User: The target is a calcium-binding protein from Nostocales.

Target sequence: MSVAAPQDLLDRKFDVCFTHADIDGNGFFEWEDVLALATRIADCLGEPKDSPKGQKLFQTFTDFWTYVQAKMDVDNDGKVSPEEWRNGLRNAFAKDPEAYKAGFRPLAEATFKVCDRDGDGSLEQSEFAKFHEAFGCKSANSELAFQKLDSDGDGELTVDELLSAWEEYYTSNDPNARGNWLYGDVWDETVVVGSKIIR

Starting minibinder: QSRLEKFIKALFEYIKEFEDNITEEAVKELVSNAKIFFEKKKLDDDDYYAAKVKSEDKEYYLIMSEESYEEFKELFKEYKKQ

Folding the sequences together gives this model.
Amino acid sequence: MSVAAPQDLLDRKFDVCFTHADIDGNGFFEWEDVLALATRIADCLGEPKDSPKGQKLFQTFTDFWTYVQAKMDVDNDGKVSPEEWRNGLRNAFAKDPEAYKAGFRPLAEATFKVCDRDGDGSLEQSEFAKFHEAFGCKSANSELAFQKLDSDGDGELTVDELLSAWEEYYTSNDPNARGNWLYGDVWDETVVVGSKIIR
Amino acid sequence: QSRLEKFIKALFEYIKEFEDNITEEAVKELVSNAKIFFEKKKLDDDDYYAAKVKSEDKEYYLIMSEESYEEFKELFKEYKKQ
């Protein structure tokens, strides 16, 4: 199954994100992917699932899924197709800053709070790499992404910088936005979107 | 304590560990309007235990140890017997 060609950079970024979000590769984003992704984040970062941070992580993913179903699951079948995902992210978040703040930003905050193992408000490259590992990103892309996102070159990314990068990734068509590097090189040809849609 | 009060208190004590502004009154309202499900799931080789507490406006998905899970299920069963 194929999706329509991307209309712009946002479409491409949404397609790339869908590839990482569809953990089991069945061509749909569904509750099982939400649970699996939250689990992988906790496991990659060494956070116990039943710790306060772990429970908060799972809860924010649950809140996100509830929001996604309400906004994107047009036929209420519990599955979000690549087209529903692309259109949903654009209409619910890229075009609506208040909806982004309410429905998506909390997920980024909870994710990076788990990644920030020391609680100092910053991630070193190793913590960022584990964030990428949880999303199935290539390690070579993770190193480059960290370099591109680290604007002052000091070897750390603040949580605020990562939250800004998250917002840019999901809301901006600017080809020069630093946030385009959130998951690596968005134009990497080795990202296999079509094979995860085949079910 | 009534079976309902025991369940509400246990649930409140659990949620307050990760939700700073939760009150026992809010949990009582949640329980009065919610459907509650217990889920055991296997991801890779690990067992996961969860309670799902779902109302019209809010859903909690509480990951817990096996011991806590069995305790919650027992408290819920006692509550439902009334």

Model: All structures and binding changes here are computed predictions, not measurements.

User: The first round makes binder substitutions L43M and E59A. Leu43 touches target Leu35 and Thr39; Glu59 touches target Thr62 and forms a backbone hydrogen bond with target Gln59. Would binding suffer?

Model: Yes, predicted binding suffers greatly, so the start remains the working design. No reliable pose emerges, leaving no contacts to explain the loss.

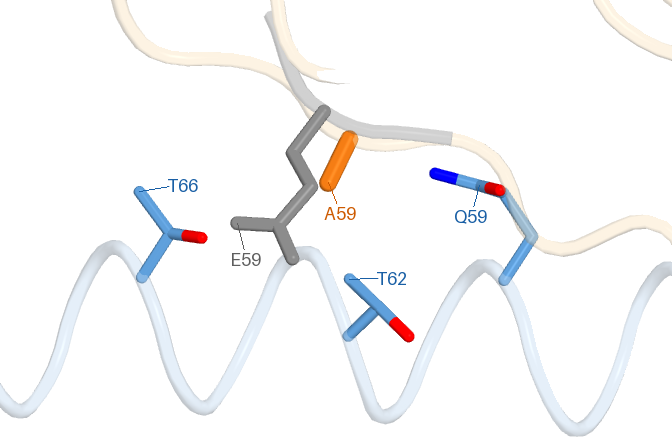
E59A overlaid on the earlier pose near target Gln59, Thr62 and Thr66, with the old side chain gray, the new orange and target residues blue. In every panel, a dashed line is a polar contact in that particular model; the text counts only contacts that most of the models share.

User: Take E17D and K58A. Glu17 grazes target Pro52, and Lys58 forms a salt bridge with target Asp63. Would you expect a less stable complex?

Model: Yes, it is likely much less stable, and its pose is uncertain. Alanine cannot form the salt bridge, which may matter, but neither substitution is tested alone.

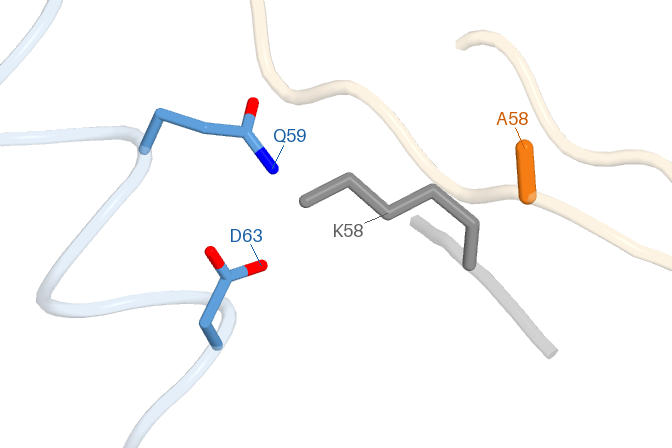
K58A beside target Gln59 and Asp63.

User: Phe18, on the binder's first helix, lies against target Gln55, Lys56 and Gln59; Tyr48, on its second strand, meets target Lys49. Which way does binding move with F18I and Y48L?

Model: Upward, by prediction, and both enter the working design. Ile18 keeps both glutamine contacts and makes a backbone hydrogen bond to target Lys56. Leu48 reaches target Leu35 and Phe58, a nonpolar patch that plausibly suits leucine.

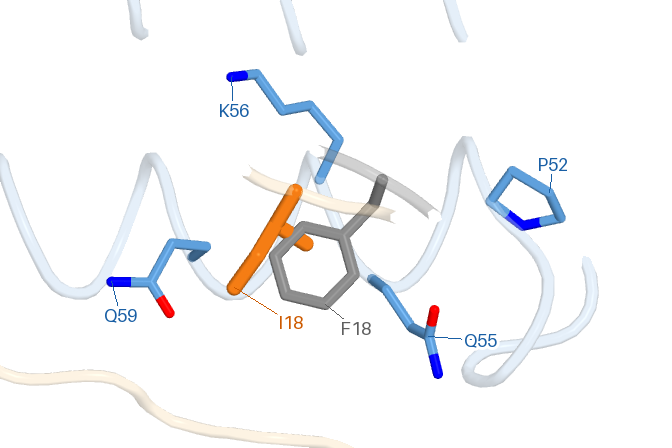
F18I with target Pro52, Gln55, Lys56 and Gln59.

User: Next come E39I and E59D. Glu39, on the first strand, brushes target Trp31; Glu59, on the third, has its backbone bond to target Gln59. Is this a better binder than the working design?

Model: No, it is predicted to be far poorer. Asp59 keeps the bond, while Ile39 makes no lasting contact. Binder Lys41 loses its salt bridge to target Glu32, Leu48 leaves target Phe58, and binder Asp45 replaces Asp46 near the like-charged target Asp43. The interface may have shifted unfavorably.

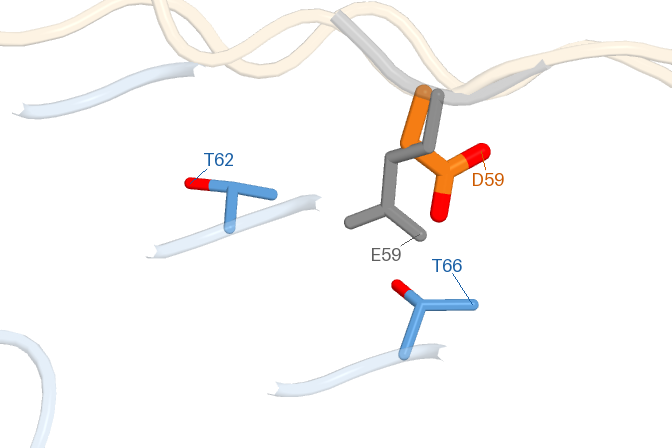
E59D near target Thr62 and Thr66.

User: On the binder's third strand, Tyr61 contacts target Trp31, Leu35 and Thr62, with a backbone bond to Gln59, while Met64 skims target Asp50. Are Y61L and M64F predicted to be an improvement?

Model: Yes, an improvement, and both carry forward. Leu61 trades target Leu35 for Phe58 and keeps its other contacts. Phe64 still only skims target Asp50, but binder Ser65 gains a backbone bond there. Leucine may fit better between the target's aromatic rings, though either substitution could be responsible.

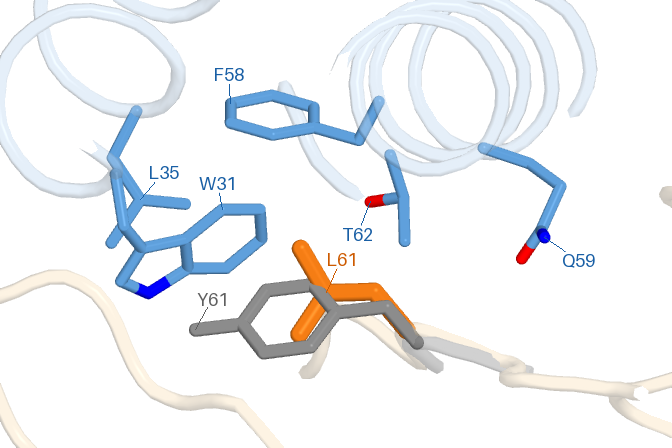
Y61L among target Trp31, Leu35, Phe58, Gln59 and Thr62.

User: Binder Glu17 hardly reaches target Pro52; Ile63 rests on target Lys49, Asp50 and Phe58, with a backbone bond to Gln55. If E17M and I63V were made, would binding suffer?

Model: No, modelled binding improves, and both join the working design. Met17 settles against target Pro52 and Gln55; Val63 gives up only target Asp50. Methionine's flexible, nonpolar chain may supply useful packing. The binder's Lys58 salt bridge and Ser65 bond disappear, suggesting neither is essential.

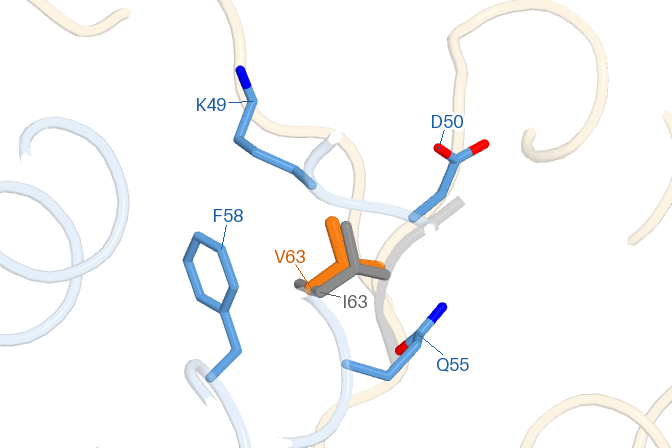
I63V with target Lys49, Asp50, Gln55 and Phe58.

User: Would you expect K16S and K52E to destabilise the complex? Lys16 has no consistent target contact, and Lys52 only grazes target Trp31.

Model: No, stability likely stays about the same, and neither is kept. Ser16 makes no lasting contact and Glu52 still grazes that tryptophan, so both positions seem peripheral.

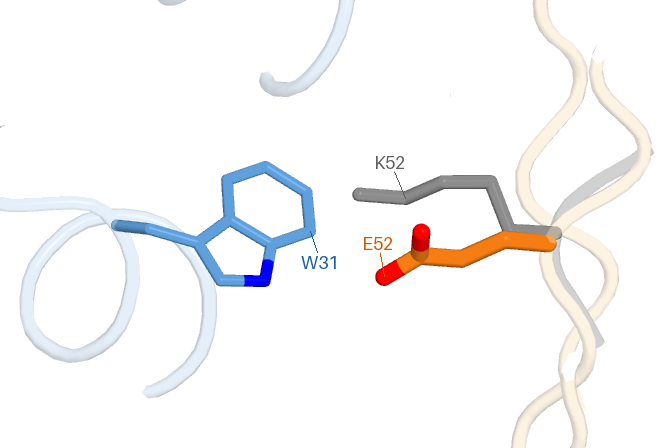
K52E beside target Trp31.

User: Binder loop residue Asp46 pairs with target Lys49 but sits near the like-charged Asp43. Binder Val63 touches target Lys49 and Phe58 and bonds to Gln55. Where does binding go with D46Y and V63L?

Model: Downward, in the prediction. Tyr46 lies against target Thr39 and Asp43, and Leu63 keeps valine's contacts. Binder Leu43 moves from target Thr39 to Leu35, and Leu61 loses target Thr62. Losing the salt bridge and disturbing the packing may outweigh any relief from repulsion.

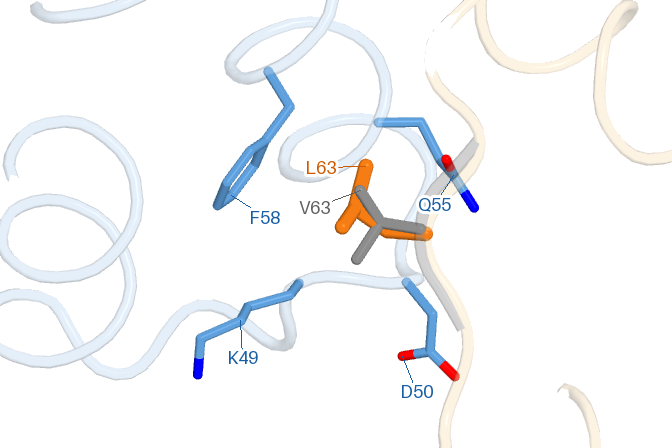
V63L with target Lys49, Asp50, Gln55 and Phe58.

User: This round has I8V and E59F. Ile8 has no stable target contact; Glu59 touches target Thr62 and bonds to Gln59. Does this version bind better?

Model: No, it is predicted to be on par, so the working design stands. Val8 makes no lasting contact either. Phe59 keeps both contacts and adds target Trp31 without evident benefit. The backbone bond apparently does not need glutamate.

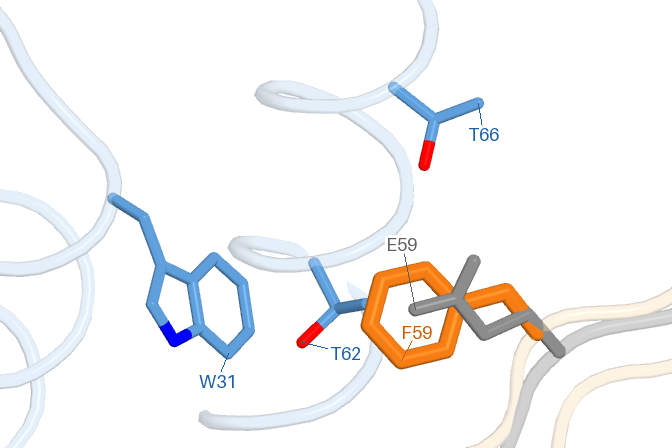
E59F near target Trp31, Thr62 and Thr66.

User: Is E59H with L61N a predicted improvement? Glu59 and Leu61 both touch target Thr62 and bond to Gln59, and the leucine also meets target Trp31 and Phe58.

Model: No, a step backward. Both backbone bonds survive, but His59 loses target Thr62. Asn61 touches and hydrogen-bonds to that threonine while losing both aromatic contacts. A polar bond is probably poor compensation for that hydrophobic packing.

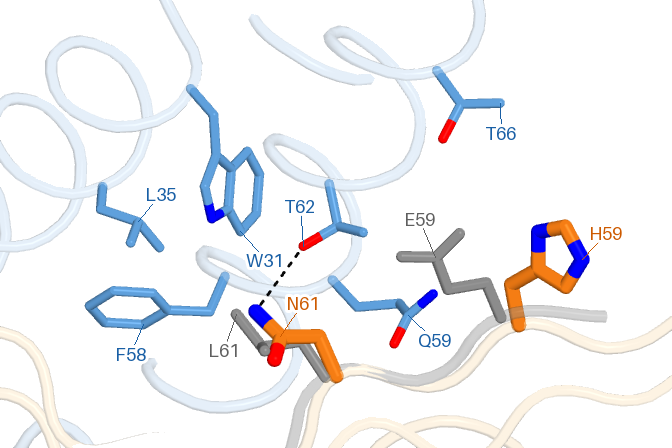
L61N and E59H among target Trp31, Leu35, Phe58, Gln59, Thr62 and Thr66.

User: Binder Lys41 pairs with target Glu32 and touches Leu35; binder Leu48 contacts target Leu35, Lys49 and Phe58. Would binding suffer with K41V and L48I?

Model: No, it is expected to hold steady, and neither is adopted. Val41 retains target Leu35 without the salt bridge, and Ile48 contacts target Thr39 and Lys49. Alternative nonpolar packing may offset the losses.

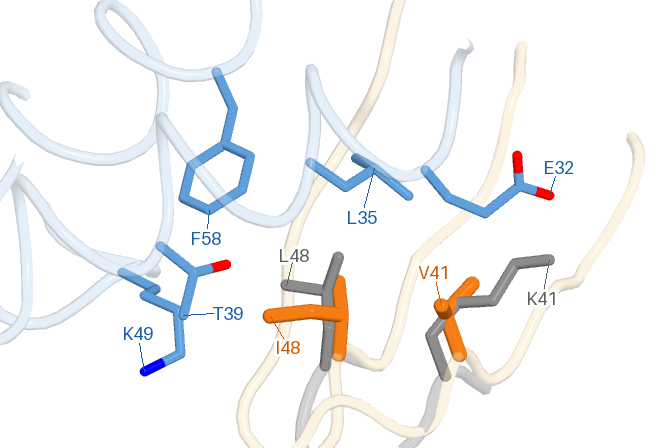
L48I and K41V with target Glu32, Leu35, Thr39, Lys49 and Phe58.

User: Would L43V and E59S destabilise the complex? Leu43 rests on target Thr39, and Glu59 contacts target Gln59 and Thr62.

Model: No, computed stability is about level, and the working design is unchanged. Ser59 keeps the backbone bond but loses target Thr62. Val43 touches target Ala36 and Thr39, and binder Asp44 gains a salt bridge to target Arg40, perhaps balancing that loss.

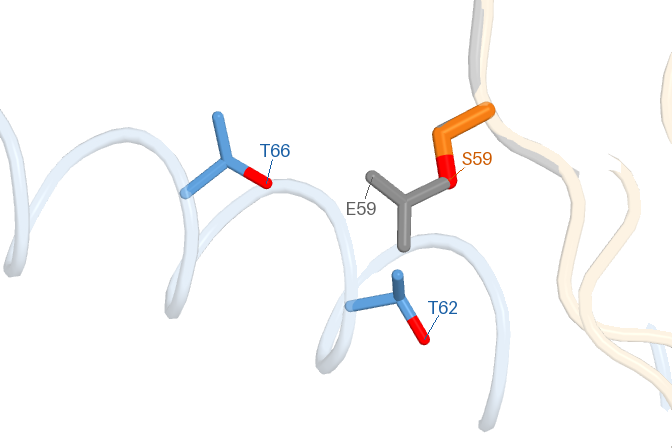
E59S near target Thr62 and Thr66.

User: I18F and L48Y restore two starting residues. Ile18 touches target Gln55 and Gln59; Leu48 touches target Leu35, Lys49 and Phe58. Which direction does binding move?

Model: Sharply downward, as modelled. Phe18 adds target Lys56, Tyr48 loses target Lys49, and binder Leu43 replaces Lys41 against target Leu35. Together with the third round, this suggests that at least one of these sites fits an aromatic ring poorly.

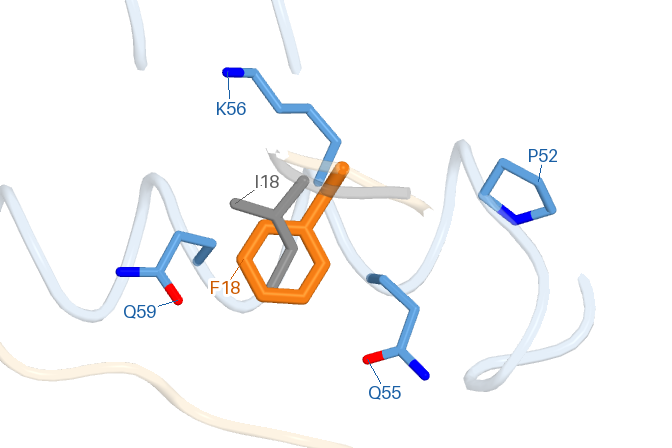
I18F with target Pro52, Gln55, Lys56 and Gln59.

User: Binder Met17 lies against target Pro52 and Gln55, and Glu59 still contacts target Gln59 and Thr62. Do M17W and E59Q make a better binder?

Model: No, a poorer one is predicted. Both new residues keep the same partners, so the contacts do not explain the decline.

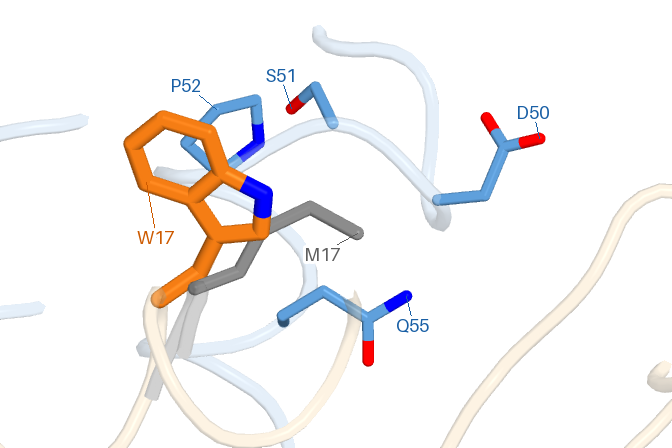
M17W beside target Asp50, Ser51, Pro52 and Gln55.

User: Consider K41R and Y60E. Lys41 pairs with target Glu32 and touches Leu35, while binder Tyr60 just brushes target Gln59. Is an improvement predicted?

Model: No, a setback. Arg41 preserves lysine's contacts and Glu60 rests against target Gln59, but binder Glu59 loses target Thr62. Glutamate may support the strand less well than tyrosine, though the contacts offer no clear cause.

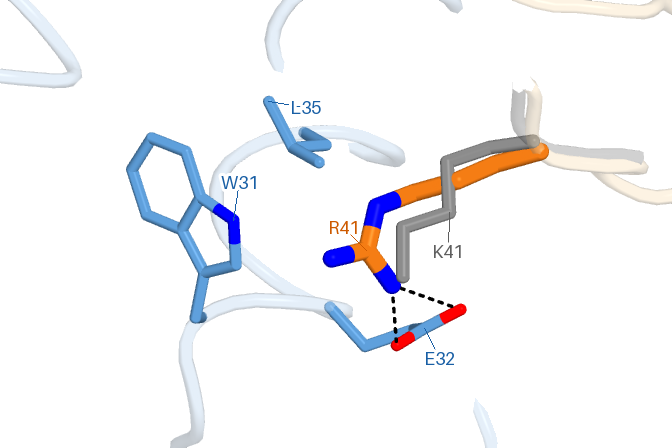
K41R near target Trp31, Glu32 and Leu35.

User: Binder Glu39 skims target Trp31 and Leu35; Asp46 pairs with target Lys49 near Asp43. If E39K and D46Y were made, would binding suffer?

Model: Yes, predicted binding weakens. Lys39 gains a salt bridge to target Glu32, while Tyr46 touches target Thr39 and forfeits the bridge to Lys49. Binder Lys41 loses target Leu35, and Leu43 loses target Thr39. Both Tyr46 variants take Leu43 off that threonine, hinting that tyrosine crowds the loop.

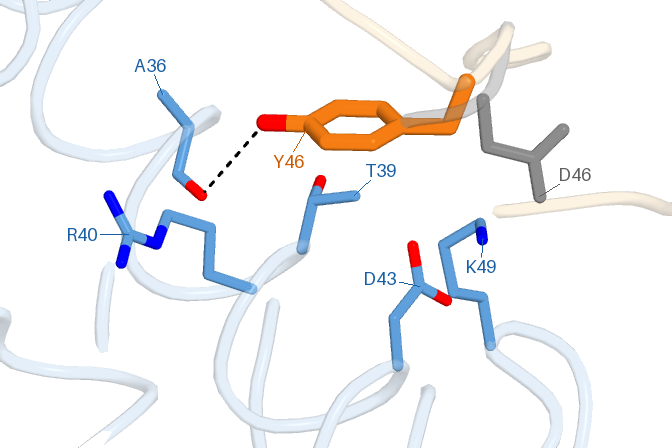
D46Y with target Ala36, Thr39, Arg40, Asp43 and Lys49.

User: Which design is best overall?

Model: The working design from round six, carrying E17M, F18I, Y48L, Y61L, I63V and M64F. It is predicted to bind far better than the start, with a confidently modelled interface.

Its sequence: QSRLEKFIKALFEYIKMIEDNITEEAVKELVSNAKIFFEKKKLDDDDLYAAKVKSEDKEYLLVFSEESYEEFKELFKEYKKQ

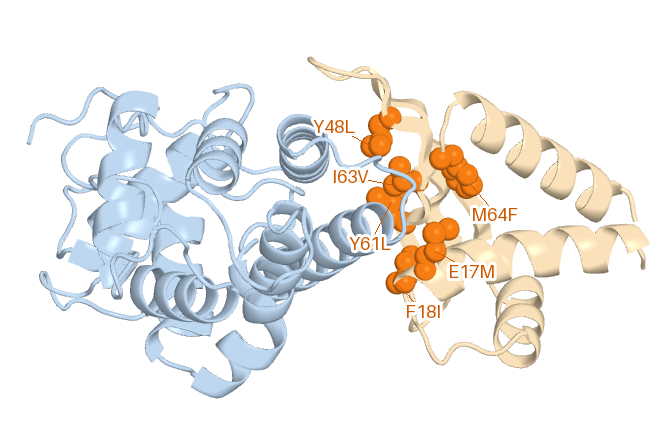
The final complex, with the target pale blue, the binder pale orange and side chains that differ from the start as orange spheres.

User: What does this target want from a binder?

Model: The predictions favor moderately sized nonpolar side chains. Binder Leu48, Leu61 and Val63 gather around target Phe58 and between them reach target Trp31, Leu35, Lys49 and Thr62. On the binder's helix, Met17 and Ile18 cover target Pro52, Gln55 and Gln59. Backbone hydrogen bonds link binder positions 59 and 61 to target Gln59, and position 63 to target Gln55.

Charges appear more negotiable. Variants with binder Val41, Phe59 or Ser59 hold level, although the other variants at 59 fare worse. Binder Asp46, paired with target Lys49, seems worth keeping, as does leucine or valine at 43 against target Thr39.

The predictions discourage a binder with Phe18 and Tyr48 together, a polar residue at 61, tyrosine at 46 and possibly tryptophan at 17. Because every substitution comes with a partner, each single-position preference remains an inference.